How does a binder grip a surface where greasy side chains, charged lysines and bare backbone lie side by side? That is the problem posed by this largely β-stranded site on a Cyclobacterium protein, the secretion system C-terminal sorting domain-containing protein. Our binder is a nanobody.

Target: MKNILKSSAIAALMLVSLTSMAEEPSTSLTKGSEATSLVFKMNAPSQASSVSISDENGHTLFYEYVMDTDYSKLFNLKNLHSGTYHLNVNNEASTIVYSVAIKDKMVTSINKIESITPSVFEEEGQKVHLNLENKDLSKVNIKIQNEADAQFFGETLISQANIVKTFNFEKANKGNYTITVKDGKKVYQKNIHVN

Starting nanobody: QVQLVESGGGLVQAGGSLRLSCAASRRIPNLAFYAWFRQAPGKEREFVAKIEWSDDSTTYGDSVKGRFTISRDKGKNTVYLQMDSLKPEDTAVYYCAALEPGKGYVLDVYYIYWGQGTQVTVSS

Structure prediction before any mutation:
């Protein structure tokens, strides 16, 4: 009886998943009321996002965590030096970046950089660094599999907000490996070739 | 929750006039300014006019300067856009916006309340 009920719950979960795949997030960034102002507008249904503005050196000038489906702000950049600035929109599925050029107290260009899927992995030689923000404190499962053999590393992390791991393949057998990280509903994968 | 309701849009011949109204459902205690924006099909939303709430100073977009006038009635929480000498290129959805200062530590940041928009169509 319990197994049958769990199977029925799985079917119900699949139905909920179908209803939750309705819309892609949309954003716009346009010139505002003054030479240095920008209007940002976002519709991001059912996903938490962050919106930030940074300078060329990566210093954060604005950060906001967004829970609402509709988000709109006017940013006045009048006090910023000439240079290139970035407005970043991050969520679980993607990162959207706008590049904004300021010269002589004027916004001279606004360019949307192609959406960049967030990478939680960074390669350093035959090492792979994992850096995952887990703000929801979801259960995180980490698995490493070898393509030739069903060898794996497995770890489950509970209630950890920042997950930092280094996987060292320097002494691993020659072959292809896949790192899989599951963070609640999100899956990140990294393929590594060891010579 | 503040709601903005635009009215006064419609169809008008080139050279004609329209007056748009935007009424806020309640007073916004820390209001910085009201603005009008517009968006034509296939184009980005563009700034039209703003009025500073404290001193009635106004700013206009270059394409409408001299033809459009923004004004307000503080007692009714209402802002107006008088549009004269209308041209076909003024055809757009016009959006009212109310802007309230937000938390910005390094930048001046404003929260925007948007109206739903009103269509203005200028025929030749």
């Amino acid at each position: 009886m319990k197994n049958i009920l769990k199977s029925s719950a799985i079917a119900a979960l699949m139905l909920v998943s179908l209803t939750s795949m309705a819309e892609e997030p949309s954003t716009s960034l346009t010139k505002g009321s003054e030479a240095t102002s920008l209007v940002f507008k976002m519709n991001a249904p059912s996903q938490a996002s962050s919106v930030s503005i940074s300078d060329e050196n990566g210093h954060t000038l604005f950060y906001e965590y967004v829970m609402d489906t509709d988000y709109s702000k006017l940013f006045n950049l009048k006090n910023l030096h000439s240079g290139t600035y970035h407005l970043n929109v991050n969520n679980e599925a993607s990162t959207i970046v706008y590049s904004v050029a300021i010269k002589d107290k004027m916004v001279t260009s606004i360019n949307k950089i192609e959406s960049i899927t967030p990478s939680v992995f960074e390669e350093e030689g035959q090492k792979v660094h994992l850096n995952l923000e887990n703000k929801d404190l979801s259960k995180v499962n980490i698995k490493i599999q070898n393509e030739a053999d069903a060898q794996f590393f497995g770890e489950t992390l509970i209630s950890q907000a920042n997950i930092v791991k280094t996987f060292n393949f320097e002494k691993a057998n020659k072959g292809n490996y896949t790192i899989t990280v599951k963070d609640g509903k999100k899956v990140y994968q990294k393929n590594i070739h060891v010579n | 929750q503040v709601q903005l309701v635009e009215s006064g849009g419609g169809l008008v011949q080139a050279g004609g006039s329209l007056r748009l109204s935007c009424a806020a459902s309640r007073r916004i205690p820390n209001l910085a300014f009201y603005a009008w924006f517009r968006q034509a099909p296939g184009k980005e939303r563009e700034f039209v006019a703003k009025i500073e709430w404290s001193d009635d100073s106004t700013t206009y977009g270059d394409s409408v300067k001299g033809r459009f006038t923004i004004s307000r009635d503080k007692g009714k929480n209402t802002v107006y856009l008088q549009m004269d000498s209308l041209k076909p290129e003024d055809t757009a959805v016009y959006y009212c916006a109310a802007l309230e200062p937000g938390k910005g530590y390094v930048l001046d940041v404003y929260y925007i309340y948007w109206g739903q928009g009103t269509q203005v169509t200028v025929s030749s």

Numbering runs sequentially along each chain, not by an antibody scheme. Initially, the nanobody's third binding loop, CDR3, lies along target residues 72 to 76, with CDR2 and the framework making contacts nearby. All structures and outcomes are computed rather than measured, with each effect judged by comparing predicted interfaces.

## Step 1: Positions 109 and 110

Q: Should we worry about changing valine 109 to phenylalanine and tyrosine 110 to leucine in CDR3?

A: Yes, binding is predicted to worsen, so the starting design remains the current lead. Position 109 still meets target Phe62, Lys73 and Phe75, and 110 still holds target Leu74. However, binder Asp108 loses its salt bridge to target Lys78, perhaps because the loop shifts.

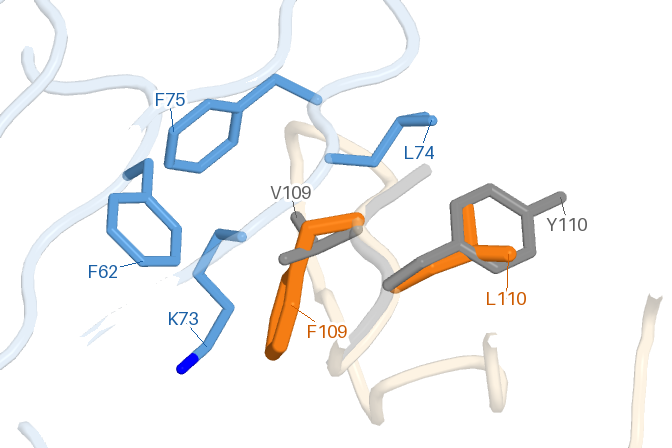
Valine 109 to phenylalanine and tyrosine 110 to leucine, with old side chains gray, new ones orange, and target Phe62, Lys73, Leu74 and Phe75 blue. Here and below, any dashes link polar atoms that lie close in one sampled model; the text goes by what most predictions agree on, which may be fewer bonds.

## Step 2: Two isoleucines

Q: Does changing valine 109 to isoleucine and tyrosine 110 to isoleucine improve recognition?

A: No, predicted recognition worsens sharply. No reliable binding arrangement emerges, so contacts cannot show which change is responsible.

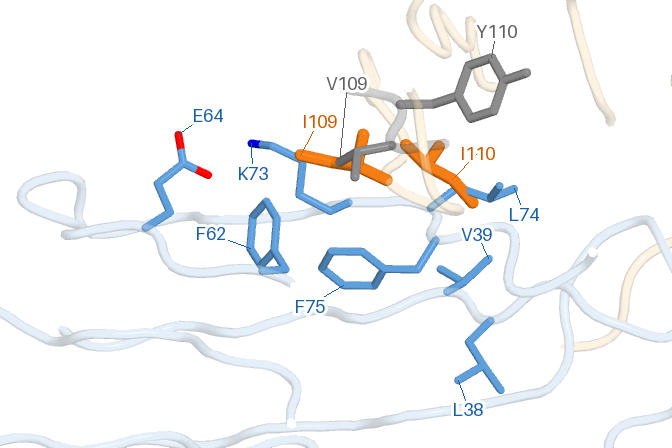
Valine 109 to isoleucine and tyrosine 110 to isoleucine, overlaid on the earlier pose near target Phe62, Leu74 and Phe75.

## Step 3: The tyrosine pair

Q: Is changing tyrosine 110 to glutamate and tyrosine 111 to glycine a downgrade?

A: Yes, a large predicted downgrade, with the nanobody's placement uncertain. In the current lead, these rings rest on target Leu74 and Lys73, respectively. Removing both plausibly sacrifices packing, and glycine may loosen the loop.

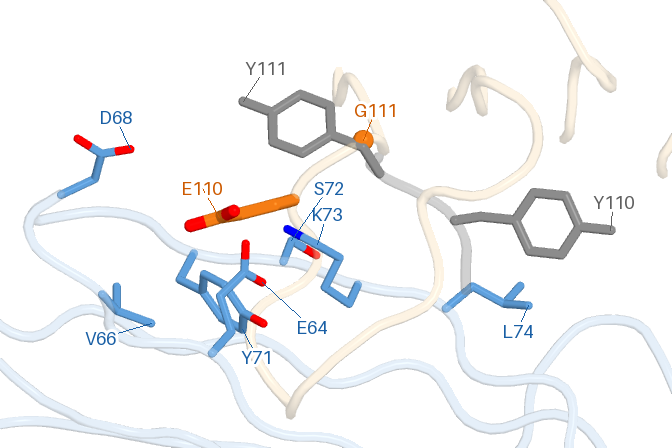
Tyrosine 110 to glutamate and tyrosine 111 to glycine, overlaid on the earlier pose near target Lys73 and Leu74.

## Step 4: Aromatics at 107 and 108

Q: Does changing leucine 107 to tryptophan and aspartate 108 to phenylalanine hurt or help?

A: It hurts predicted binding. Binder Leu107 sits among target Ile53, Leu61, Leu77 and Leu80, whereas tryptophan lies against target Asn79. The new Phe108 keeps the backbone hydrogen bond to target Asn76 and reaches target Leu61, Phe62 and Phe75. That apparently fails to repay the lost leucine packing and salt bridge.

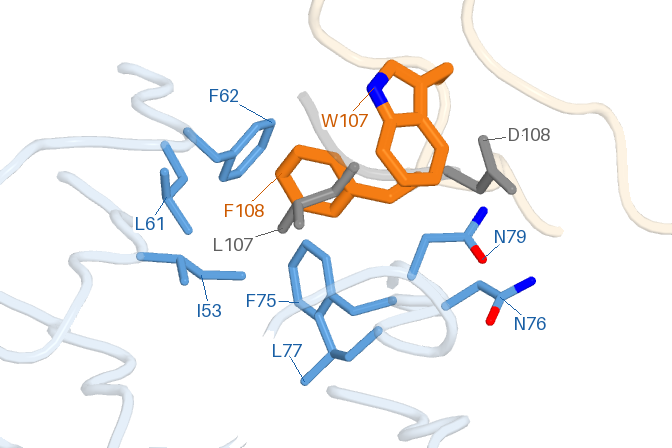
Leucine 107 to tryptophan and aspartate 108 to phenylalanine, with target Leu61, Phe62, Phe75 and Asn79.

## Step 5: Proline at 108

Q: With aspartate 108 to proline, should we expect to keep, gain or lose binding?

A: Expect a large loss, with no dependable pose. Proline lacks a backbone NH and restricts the chain's shape, so it probably disrupts the pairing with target Asn76.

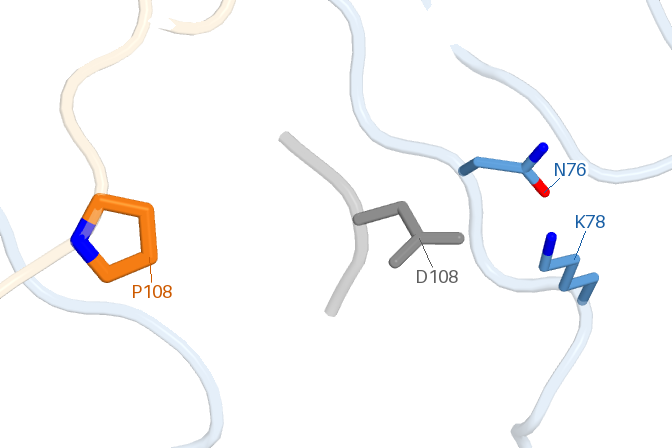
Aspartate 108 to proline, overlaid on the earlier pose beside target Asn76 and Lys78.

## Step 6: Position 112

Q: Should isoleucine 112 to valine go into affinity maturation?

A: Not on this showing: predicted binding falls steeply, and the nanobody cannot be placed with confidence. Binder Ile112 lies across target Ser72, Lys73 and Leu74, but those contacts hardly explain why one carbon matters so much.

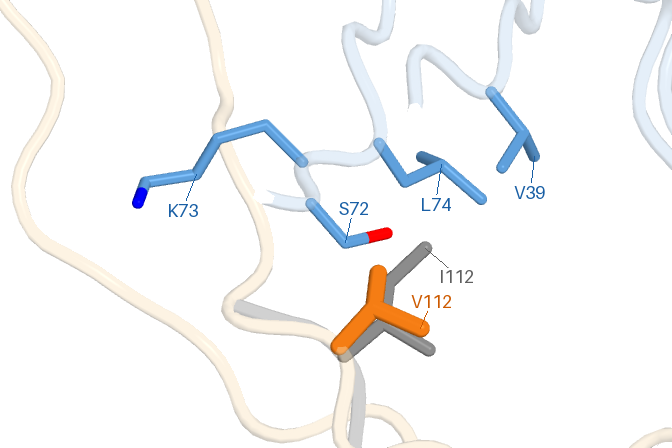
Isoleucine 112 to valine, with target Val39, Ser72, Lys73 and Leu74.

## Step 7: Tyrosine at 108

Q: Is aspartate 108 to tyrosine cause for concern?

A: No, it seems to leave predicted binding alone, and the current lead stays. The backbone bond to target Asn76 survives. Tyrosine leans on target Lys78 and hydrogen-bonds to target Asn79, while binder Leu107 loses touch with target Leu80. The salt bridge therefore looks replaceable.

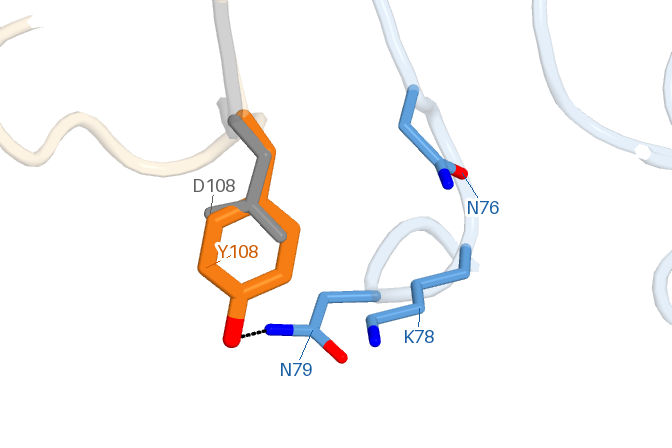
Aspartate 108 to tyrosine, with target Asn76, Lys78 and Asn79.

## Step 8: Positions 99 and 110

Q: Does changing leucine 99 to glycine and tyrosine 110 to tryptophan improve recognition?

A: No, predicted recognition is about the same, and neither change is kept. Position 99, early in CDR3, lets go of target Leu74, while Trp110 holds that residue and reaches target Asn76. Hydrogen bonds also appear from binder Lys50 and Ile112 to target Ser33 and Ser72, respectively. Gains and losses may cancel.

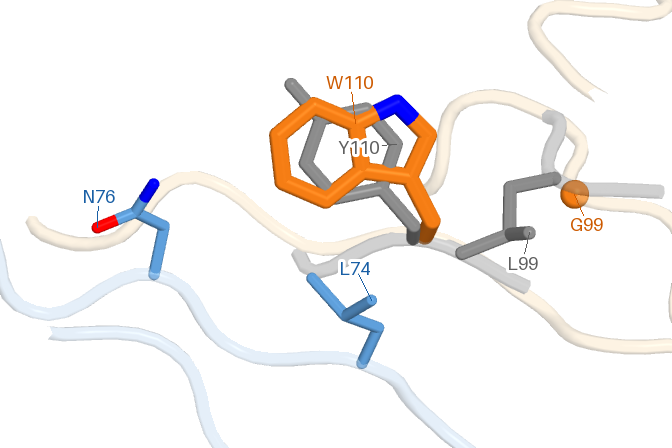
Leucine 99 to glycine and tyrosine 110 to tryptophan, with target Leu74 and Asn76.

## Step 9: Positions 102 and 112

Q: Is glycine 102 to methionine, together with isoleucine 112 to valine, a downgrade?

A: No, a predicted upgrade, and both changes enter the current lead. Glycine made no steady contact, but Met102 rests on target Lys73, whose long hydrocarbon stem suits a nonpolar partner. Val112 keeps isoleucine's contacts, and binder Tyr105 now meets target Phe62. Only methionine separates this design from step 6, so it earns the credit in the presence of Val112.

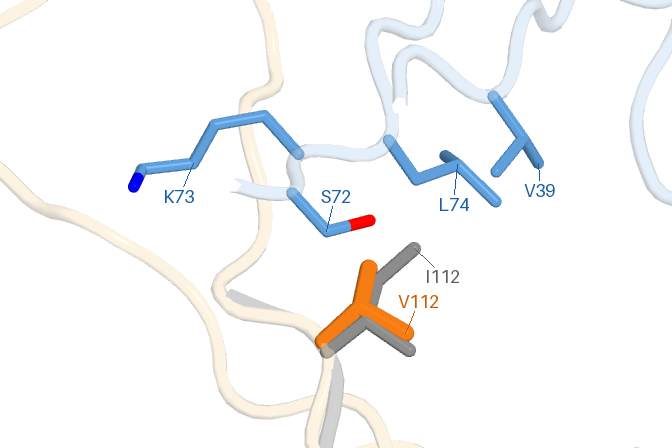
Isoleucine 112 to valine, beside target Val39, Ser72, Lys73 and Leu74.

## Step 10: Position 111

Q: Does tyrosine 111 to arginine hurt or help?

A: It helps predicted binding and joins the current lead. Tyrosine lay against target Lys73, while arginine only grazes it and neighbouring Ser72, which does not explain the gain. The benefit may be indirect: binder Val112 gains a backbone hydrogen bond to target Ser72, although framework Arg45 loses its packing against target Val39.

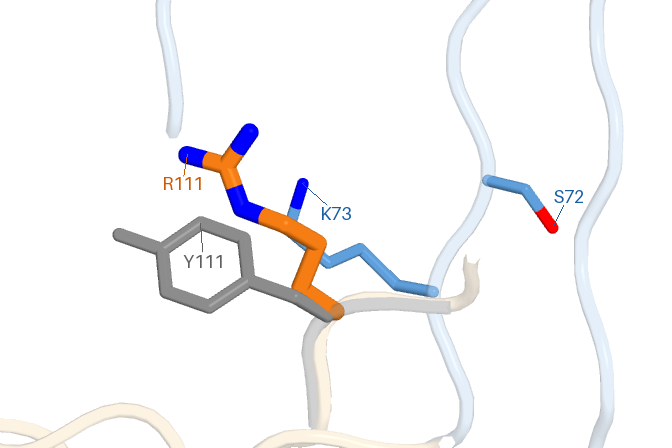
Tyrosine 111 to arginine, with target Ser72 and Lys73.

## Step 11: Positions 106 and 107

Q: With valine 106 to tyrosine and leucine 107 to methionine, do we keep, gain or lose binding?

A: A gain is predicted, and both changes carry forward. Tyr106 settles against target Leu61, which valine only brushed. Met107 contacts target Ile53, Leu61 and Leu77, as leucine did, and trades Leu80 for Phe62 and Phe75. Binder Tyr105 leaves target Phe62. Fuller coverage of this greasy patch is a plausible cause, though neither change is tested alone.

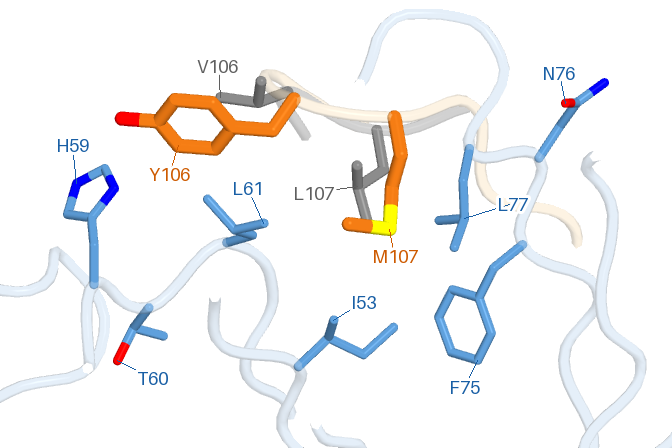
Valine 106 to tyrosine and leucine 107 to methionine, with target Ile53, Leu61, Phe75 and Leu77.

## Step 12: Revisiting 99 and 110

Q: Should leucine 99 to phenylalanine and tyrosine 110 to leucine go into affinity maturation?

A: No, together they undermine predicted binding. Both positions still touch target Leu74, so the cost may lie elsewhere: binder Tyr106 loses target Leu61, Met107 loses target Phe62, and Arg45 loses its hydrogen bond to target Val39. New contacts from binder Lys50 and Tyr105 apparently do not compensate.

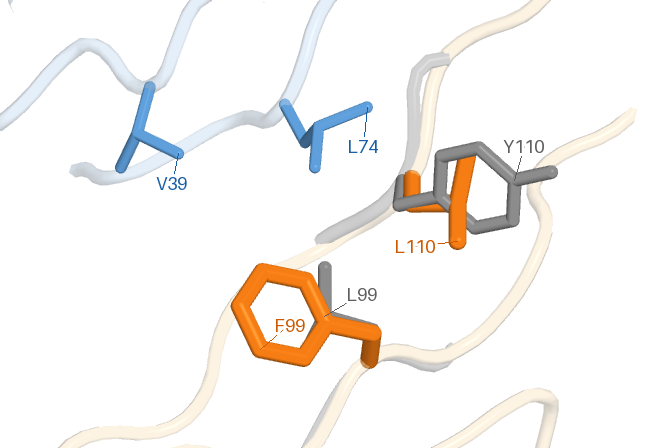
Leucine 99 to phenylalanine and tyrosine 110 to leucine, with target Val39 and Leu74.

## Step 13: Serine at 109

Q: Should valine 109 to serine worry us?

A: Yes, binding is predicted to worsen greatly. Valine touches target Phe62, Lys73 and Phe75, while serine retains only Phe75 and is probably too small and polar here. Binder Arg45, Met102 and Met107 also lose contacts.

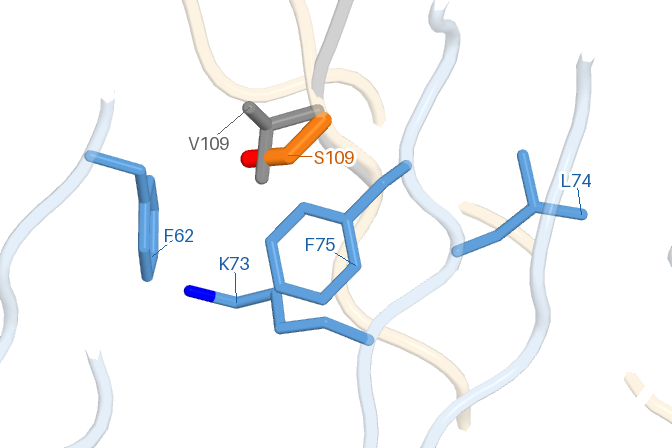
Valine 109 to serine, with target Phe62, Lys73 and Phe75.

## Step 14: Positions 33 and 109

Q: Does changing the binder's phenylalanine 33 to tyrosine and valine 109 to asparagine improve recognition?

A: No, predicted recognition worsens. In CDR1, Tyr33 turns a glancing contact with target Ser33 into a hydrogen bond. Asn109 touches target Phe62 and Phe75 and hydrogen-bonds to target Lys73, but binder Met102 and Met107 lose target Lys73 and Phe62, respectively. The polar gains may not cover the lost packing.

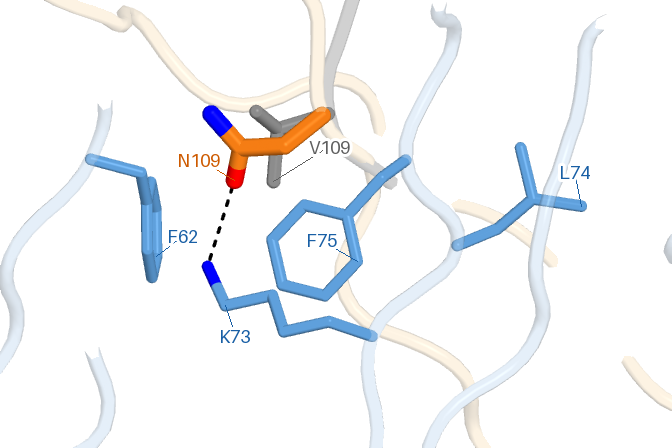
Valine 109 to asparagine, with target Phe62, Lys73 and Phe75.

## Step 15: Threonine at 109

Q: Is valine 109 to threonine a downgrade from the current lead?

A: Yes, a predicted downgrade. Threonine resembles valine in shape but swaps a methyl for a hydroxyl. It keeps target Lys73 and Phe75 yet loses Phe62, suggesting that nonpolar character matters as well as size. Framework Arg45 also gives up hydrogen bonds to target Ser28, Thr30 and Val39, and comes to rest on target Lys41.

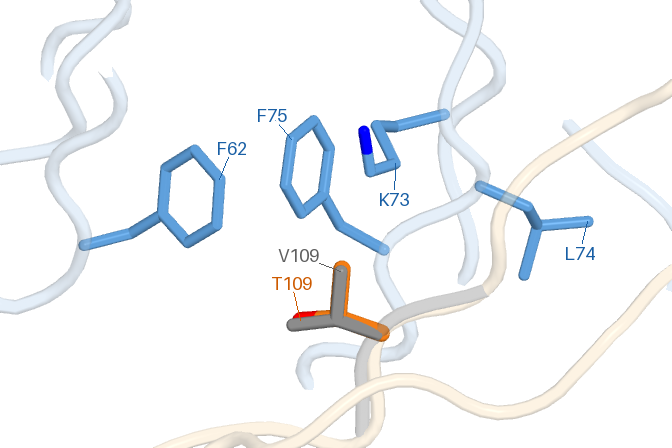
Valine 109 to threonine, with target Phe62, Lys73 and Phe75.

## What this target wants

The best design comes from step 11 and carries Met102, Tyr106, Met107, Arg111 and Val112. Its interface is confidently modelled, and it is predicted to bind far better than the start.

Final nanobody: QVQLVESGGGLVQAGGSLRLSCAASRRIPNLAFYAWFRQAPGKEREFVAKIEWSDDSTTYGDSVKGRFTISRDKGKNTVYLQMDSLKPEDTAVYYCAALEPMKGYYMDVYRVYWGQGTQVTVSS

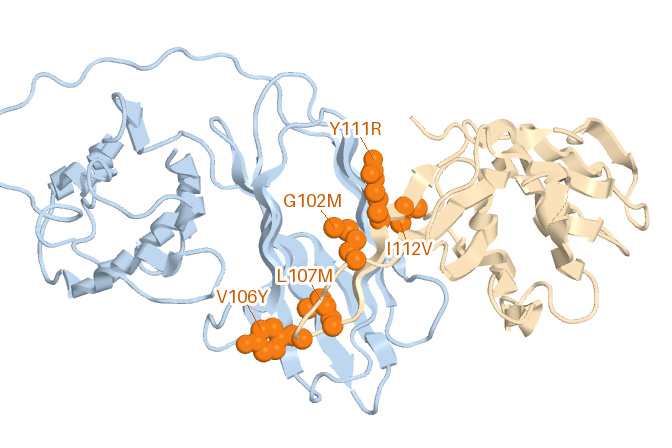
The final complex, with the target pale blue, the binder pale orange, and side chains that differ from the start as orange spheres.

The predictions favor a CDR3 whose backbone pairs with target Asn76, Leu74 and Ser72 through binder positions 108, 110 and 112. Aspartate or tyrosine serves at 108, and the better designs keep an aromatic at 110. Around the loop, binder Phe37, Arg45, Phe47 and Trp114 supply framework contacts, while Lys50 forms a salt bridge with target Glu34.

They also favor well-fitted nonpolar packing: compact valine at 109 against target Phe62 and Phe75, aromatic Tyr106 paired with flexible Met107 around target Leu61, and Met102 on target Lys73. Arginine is preferred to tyrosine at 111, for unclear reasons.

They argue against polar residues at 109, proline at 108, and Val112 without Met102. Larger residues at 109, non-aromatics at 110 and tryptophan at 107 also look risky, although each appears only alongside another change.